# Nanobody substitutions against a Priestia aryabhattai DUF3846 protein

The target is a DUF3846 domain-containing protein from Priestia aryabhattai.

Target sequence: MLKVIIVEPNEMPYVREIGDGLYCMRKIVGGYIECVNLGIGLTLVCNEEGKLNGLPPNRIVGGDVIAGTFFLTKREANTGDFVDLSELEIEMLMNDFCEFVIGR

Starting nanobody, numbered sequentially along the chain: QVQLQESGGGLVQAGGSLRLSCAGSGRSLSSFTNAWFRQAPGKEREFVSSILRGSDTIVYRDSVKGRFTIARDNAANAVYLQMNSLKPEDTAVYYCAALRIARLEAYWGQGTQVTVSS

The predicted pose of the binder on its target:
């Protein structure tokens, strides 16, 4: 199980434990995954074709629109393995991703 | 755009105290999440404490709770980490950071060495 933050369009982020396999990740984002490096091992996982598939706009991250549900996680620097978010990382990410509406 | 400079590191005996300072220039540190990280030899950089942007909520890694205190002085544009009851496992290079994670903004200092001898 993997402790992550789920971010749905127009919803507050929330903490959830998910299966750590690609199947569970693909179900959450609704397709093949794309990883965006947020720094310090923090990673955003979204649908790689979200805009092309007409998923709803969710958040602006680094100047780019992320479409559809995405989740926030952590990857080990040496292995690239997905690992649990710490309580500290959760607090930081919840604080930064609490906005719901693009362009607000 | 933001430059950060740490100071206050050094060699201290177990049980001792140090106060780290992080001076910011360019932009106000209050516009960012302000954080301290540390990295021991052969280990990944780990999060120690932060003051969250906006709310000013303070967060600590469990292993430092009750021993370390983070504070920001907006007039000085500086962030501090008071470290009490130091243990050998606190030995690391300590880095100050100013973060806006959703904006992909991260500014780092050069680090200051803290060495705790038994």
């Amino acid at each position: 199980m993997l402790k992550v933050i789920i971010v749905e369009p127009n919803e507050m982020p929330y903490v959830r434990e998910i299966g750590d396999g690609l199947y569970c990740m693909r179900k959450i984002v609704g397709g093949y995954i794309e990883c965006v490096n947020l720094g310090i091992g923090l990673t955003l996982v979204c649908n790689e074709e979200g805009k092309l598939n007409g998923l709803p706009p969710n958040r602006i991250v680094g100047g780019d629109v992320i479409a559809g549900t995405f989740f926030l996680t952590k990857r080990e620097a040496n292995t690239g393995d997905f690992v649990d978010l710490s309580e500290l990382e959760i607090e930081m990410l919840m604080n930064d991703f609490c906005e719901f509406v693009i362009g607000r | 755009q933001v430059q950060l400079q740490e100071s206050g590191g050094g060699l201290v005996q177990a049980g001792g105290s140090l106060r780290l300072s992080c001076a910011g220039s360019g932009r106000s540190l209050s516009s960012f999440t302000n954080a301290w990280f540390r990295q021991a030899p052969g280990k990944e950089r780990e999060f120690v404490s932060s003051i969250l942007r906006g709310s000013d909520t303070i967060v600590y890694r469990d292993s430092v709770k009750g021993r370390f205190t983070i504070a920001r002085d907006n007039a000085a544009n500086a962030v501090y980490l008071q470290m009490n009851s130091l243990k050998p496992e606190d030995t690391a290079v300590y880095y100050c950071a100013a973060l806006r994670i959703a904006r992909l903004e991260a500014y780092w200092g050069q680090g200051t060495q803290v060495t705790v001898s038994s």

Every structure and every effect on binding described here is a computational prediction, not a measurement.

## The CDR3 tip

The first variant is I101F. The binder's Ile101 packs against target Leu38, Met92, Leu93 and Asp96, with a backbone hydrogen bond to Asp96. Against the incumbent, the best design so far, it ties on predicted affinity and is not kept. The ring also reaches target Ile40 and Leu42, and binder Arg53 gains a salt bridge to target Glu99, but binder Ala102 loses its backbone bond to Asp96. These changes may cancel.

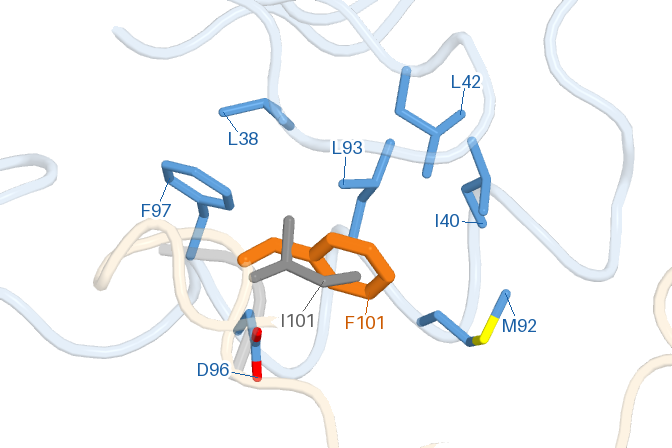
I101F, with the old side chain gray, the new one orange, and target residues including Leu38, Ile40, Leu42 and Met92 blue. Here and below, any dashes link polar atoms that lie close in one sampled model; a bond that most other predictions lack is treated as absent in the text.

In R103L+L104F, the binder's original Arg103 only grazes target Gly62, while Leu104 rests on Leu38, Val61 and Gly62. The binder is now predicted to bind less readily. Phe104 adds target Val36, but binder Ile101 stops packing on Asp96, so the ring may be nudging the loop. Either substitution could be responsible.

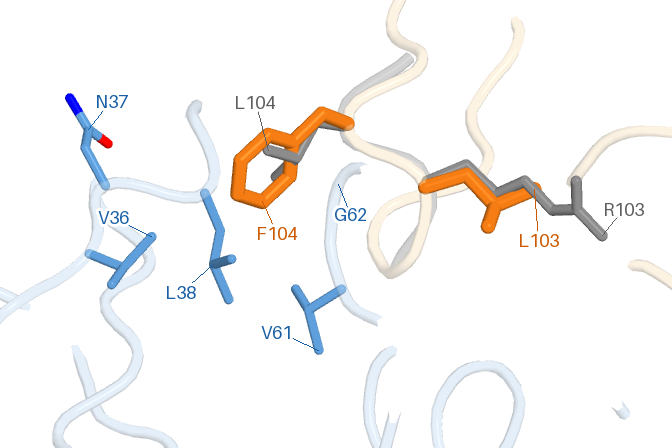
R103L+L104F with target Val36, Leu38, Val61 and Gly62.

A102K replaces a binder alanine that touches target Phe97 and hydrogen-bonds through its backbone to Gly62 and Asp96. Compared with the incumbent, predicted binding is equivalent, and alanine stays. Lysine adds packing on target Asp96 and a hydrogen bond to the Glu99 backbone, perhaps offset by repulsion from target Arg59.

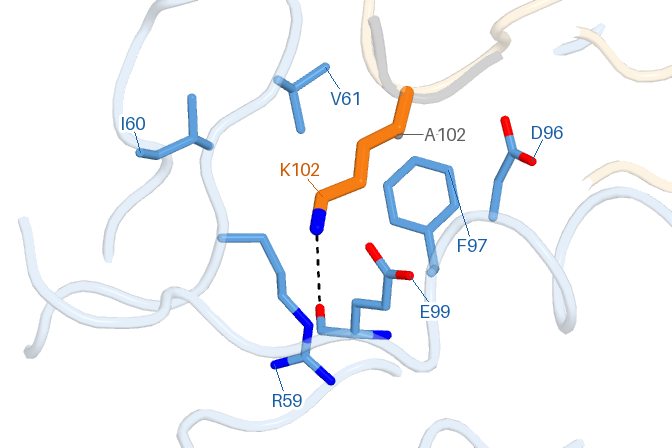
A102K with target Arg59, Asp96, Phe97 and Glu99.

L104D puts an acid in place of the binder leucine lying on target Leu38, Val61 and Gly62. Introducing it is expected to lower binding sharply. No reliable complex emerges, plausibly because a carboxylate gives up water against this nonpolar patch and finds no partner.

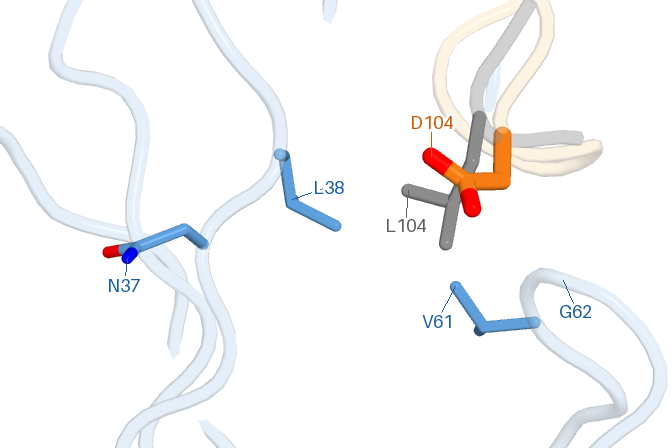
L104D with target Leu38, Val61 and Gly62.

L104P places proline over that same patch. This variant loses heavily to the incumbent on predicted affinity, again without a credible pose. Proline is nonpolar, but it is short and restricts the backbone, which may distort the loop.

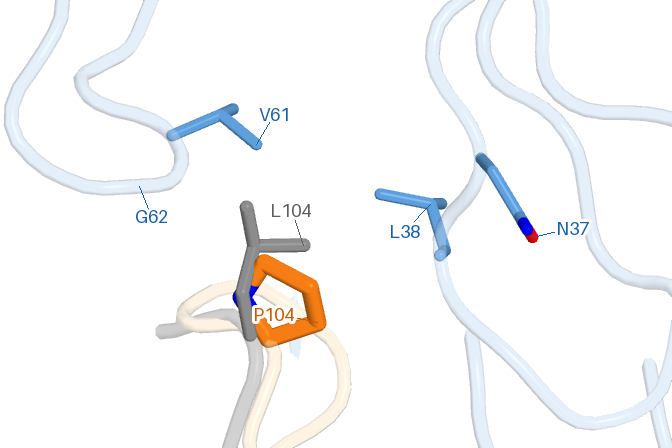
L104P with target Asn37, Leu38, Val61 and Gly62.

## CDR3 and its neighbours in CDR2

R53L+I101K+A102V changes the binder's Arg53, which forms a salt bridge with target Asp96 and a backbone bond to Asn95, along with Ile101 on the Leu38–Met92 surface and Ala102 beside Phe97. The modelled binder now binds far less readily and has no dependable placement. Losing a salt bridge and burying a lysine are both plausible causes.

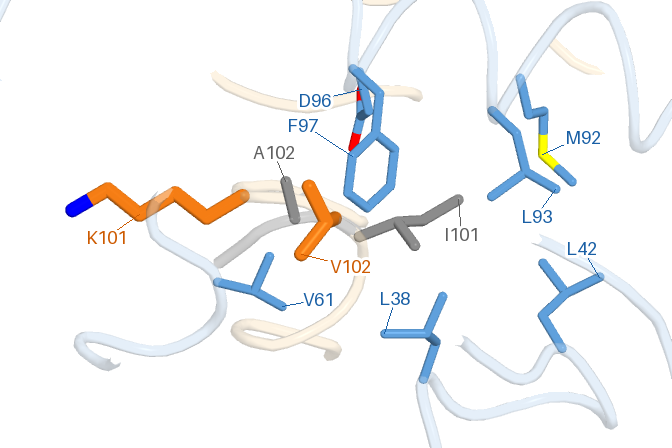
I101K and A102V, laid onto the incumbent's pose, with target Leu38, Met92, Asp96 and Phe97.

L52Y+R103L+L104F repeats the earlier pair near target Gly62 and also replaces binder Leu52, which packs on target Glu91, Met92 and Asn95. Predicted binding is much weaker than the incumbent's, and the pose is uncertain. The pair alone cost less, suggesting that tyrosine fits poorly against this target helix.

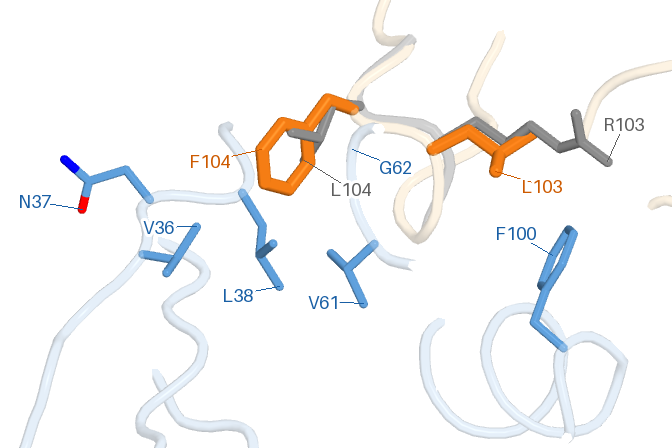
R103L and L104F with target Val36, Leu38, Val61 and Phe100.

I101M+L104W changes both binder residues that pack on target Leu38. Introducing them should greatly lower binding, according to the prediction. There is no trustworthy pose to explain it, though both are hydrophobic, so shape probably matters too.

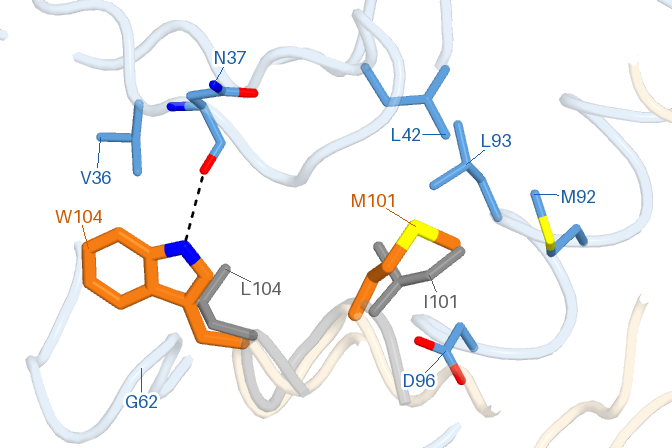
I101M+L104W with target Val36, Leu42, Gly62 and Met92.

In S55I+V59I+L104Y, the binder's original Ser55 brushes target Asn95, Val59 touches Leu88, and Leu104 covers the Val61 patch. Against the incumbent, the variant loses on computed affinity. Yet Ile55 packs on target Asn95, Ile59 adds Glu91 and Tyr104 adds Val36. As with Phe104, binder Ile101 gives up packing on Asp96, here gaining Leu42, so an aromatic at 104 may shift the loop unfavorably.

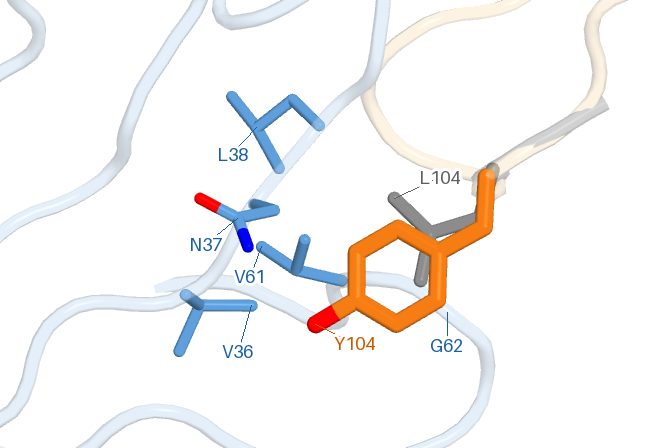
L104Y with target Val36, Leu38, Val61 and Gly62.

R100K+I101H+L104Q alters binder Arg100, which skims target Asp96, and the two side chains on target Leu38. The binder is now predicted to bind much less readily, with no settled pose. Making both hydrophobic contacts polar is the likeliest cause, though none of these substitutions is isolated.

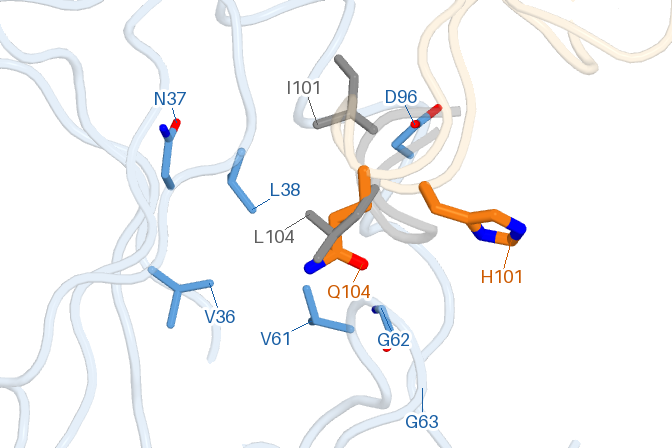
I101H and L104Q, laid onto the incumbent's pose, with target Leu38, Val61, Gly62 and Asp96.

L52H+I101K+A102F replaces binder Leu52 and Ile101, both on target Met92, and Ala102 next to Phe97. Relative to the incumbent, computed binding is far weaker, and no convincing complex forms. Lysine at 101 is again a suspect, being charged in a largely nonpolar site.

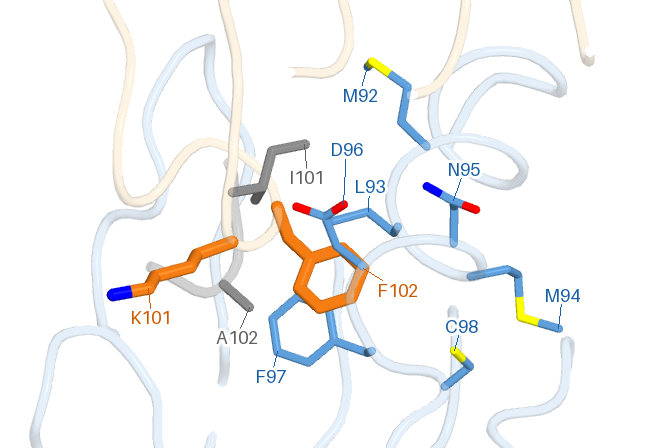
I101K and A102F, laid onto the incumbent's pose, with target Met92, Leu93, Asp96 and Phe97.

L52F+L99I+A102Y changes binder Leu52 on the Met92 helix, Leu99 just short of target Ile40 and Met92, and Ala102 by Phe97. Introducing these is predicted to cut binding severely, and the pose is unresolved. Rings at 52 or 102 may crowd the interface, even though flexible lysine fits at 102.

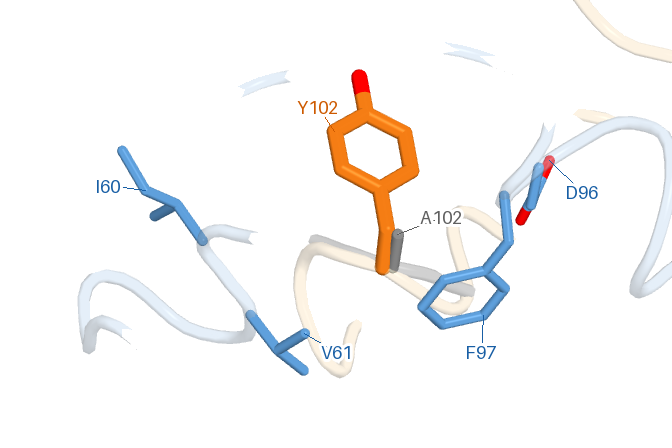
A102Y with target Ile60, Val61, Asp96 and Phe97.

S55I+L99F+L104G combines two marginal binder positions, Ser55 near target Asn95 and Leu99 near Ile40, with Leu104 on the Val61 patch. The variant loses to the incumbent by a wide margin on predicted affinity and cannot be placed reliably. Glycine offers no side chain to cover the patch, which could be explanation enough.

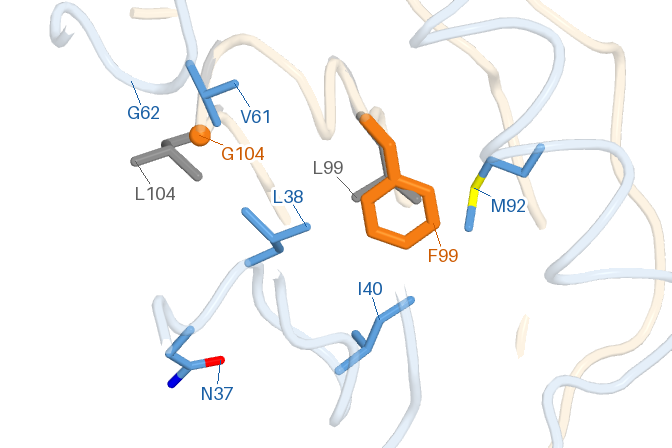
L99F and L104G with target Leu38, Ile40, Val61 and Met92.

## CDR3 along target Leu38, Gly39 and Gly62

I101F+R103Q revisits binder Ile101, on target Leu38 and Met92, together with Arg103 at the edge of Gly62. The binder is now predicted to bind more readily, and this variant becomes the incumbent. Phe101 again reaches target Ile40 and Leu42, binder Leu104 gains Val36, and Ala102 loses its bond to Asp96. Since I101F alone tied, glutamine appears to tip the balance, but it hardly touches the target and the contacts do not say why.

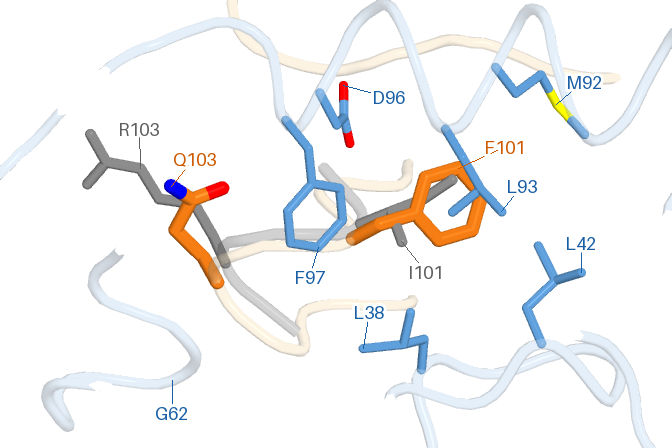
I101F+R103Q with target Leu38, Leu42, Gly62 and Met92.

S55T+Q103L+L104I changes binder Ser55 near target Asn95, Gln103 near Gly62, and Leu104 on Val36, Leu38, Val61 and Gly62. Against the new incumbent, predicted binding is much weaker. Ile104 lets go of target Val36, while Leu103 meets target Phe100 and binder Arg53 pairs with Glu99. These shifts do not account for so large a drop.

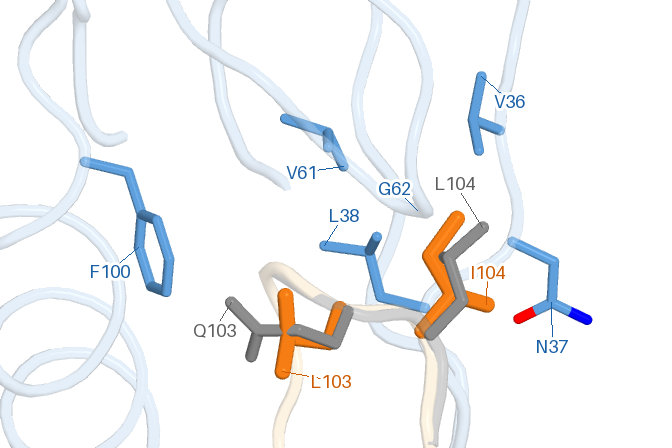
Q103L and L104I with target Val36, Leu38, Val61 and Phe100.

A106E replaces a binder alanine with no consistent target contact. Introducing it is expected to raise binding, and it is carried forward. Glu106 only skirts target Gly39 and Ile40 and makes no salt bridge, so the benefit may be indirect, through loop conformation or overall charge.

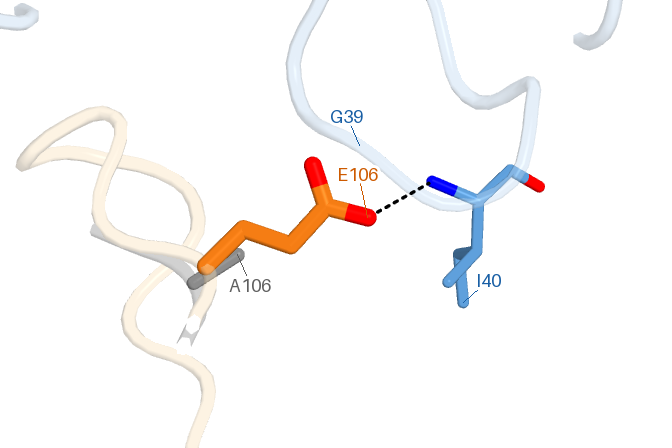
A106E with target Gly39 and Ile40.

Q103N+E106Y replaces two lightly engaged binder residues, Gln103 by target Gly62 and Glu106 by Gly39 and Ile40. Against the incumbent, this variant loses badly on predicted affinity. Tyr106 packs on target Leu38 and Gly39 and hydrogen-bonds to the Leu38 backbone, but binder Phe101 loses Leu38. The tyrosine may be displacing a more valuable contact, although Asn103 could contribute.

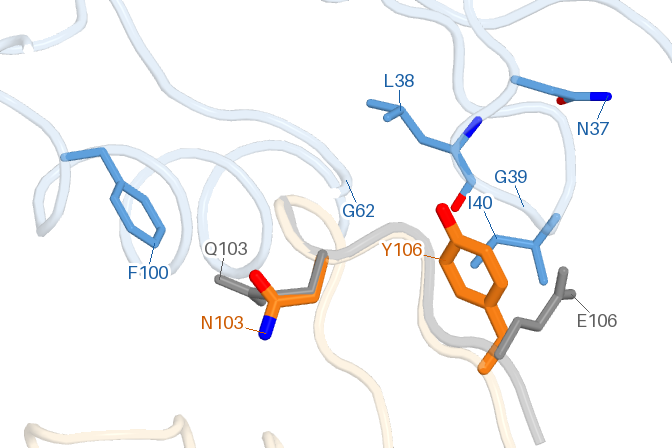
Q103N+E106Y with target Leu38, Gly39, Ile40 and Gly62.

Q103L alone changes the binder glutamine that grazes target Gly62. The modelled binder now binds less readily. Leucine stays just as marginal, and the loss comes despite new salt bridges from binder Arg53 to target Glu99 and binder Arg100 to Asp96. Contacts do not explain it; perhaps this peripheral position suits a neutral polar side chain.

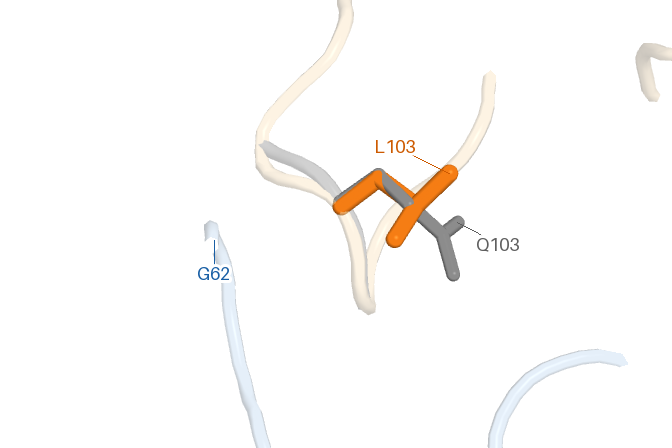
Q103L with target Gly62.

N34I+R100H+L104I changes binder Asn34, which has no steady target contact, Arg100 at the fringe of target Asp96, and Leu104 on the Val61 patch. Compared with the incumbent, predicted binding is stronger, and all three are kept. Ile34 and His100 remain at most marginal, while Ile104 holds target Leu38, Val61 and Gly62 without Val36. Binder Leu99 now packs on Ile40 and Ala102 on Asp96, though Ser55 loses a hydrogen bond to Asn95. The loop may be better seated, but no single substitution can be credited, and Ile104 also appeared in a much weaker variant.

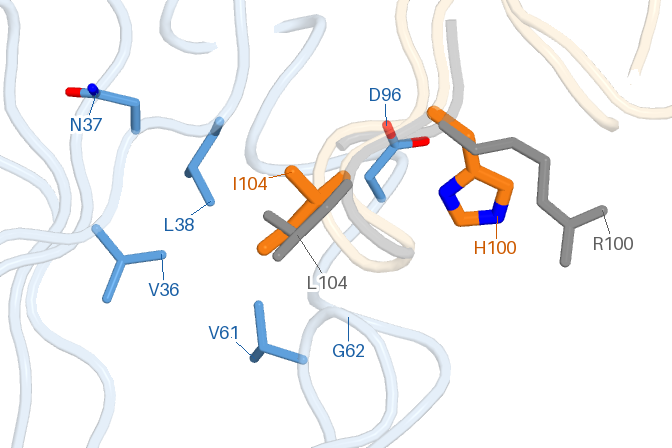
R100H and L104I with target Leu38, Val61, Gly62 and Asp96.

## The whole interface

The best design carries N34I+R100H+I101F+R103Q+L104I+A106E. It has a confidently modelled interface and is predicted to bind far better than the starting nanobody.

Final sequence: QVQLQESGGGLVQAGGSLRLSCAGSGRSLSSFTIAWFRQAPGKEREFVSSILRGSDTIVYRDSVKGRFTIARDNAANAVYLQMNSLKPEDTAVYYCAALHFAQIEEYWGQGTQVTVSS

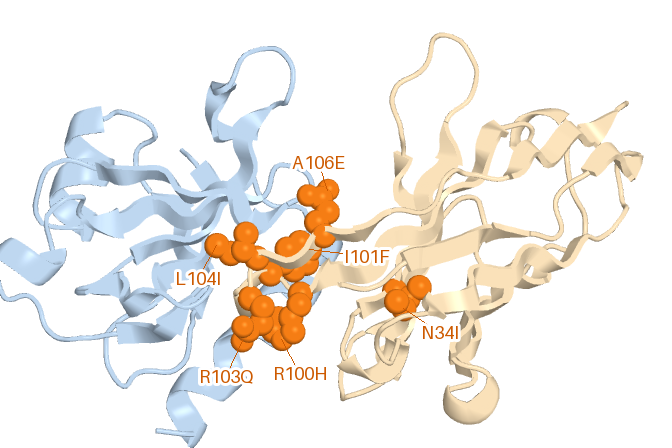
The final complex, with the target pale blue, the binder pale orange, and side chains that differ from the start as orange spheres.

The predictions favor a binder that covers the nonpolar surface between the target's Leu38 strand and Met92 helix. Binder position 101 wants a substantial hydrophobe, with phenylalanine spanning target Leu38, Ile40, Leu42, Met92 and Leu93. Position 104 wants leucine or isoleucine on target Leu38, Val61 and Gly62. Between them, alanine suffices at 102, whose backbone bonds to target Gly62.

Around this core, the favored design keeps binder Leu52 on target Met92 and Asn95, and Arg53 paired with Asp96 and Glu99. Binder Phe37, Leu99 and Trp108 pack on target Ile40, while Phe47 and Val59 cover Leu88. At the rim, the predictions prefer glutamine at binder position 103 and glutamate at 106.

They disfavor aspartate or proline at binder position 104. On the weaker evidence of combined substitutions, they also argue against polar residues at 101, glycine or glutamine at 104, and aromatic rings at 52, 102, 104 and 106. Extra contacts alone are a poor guide, since several variants gain them and are still predicted to bind more weakly.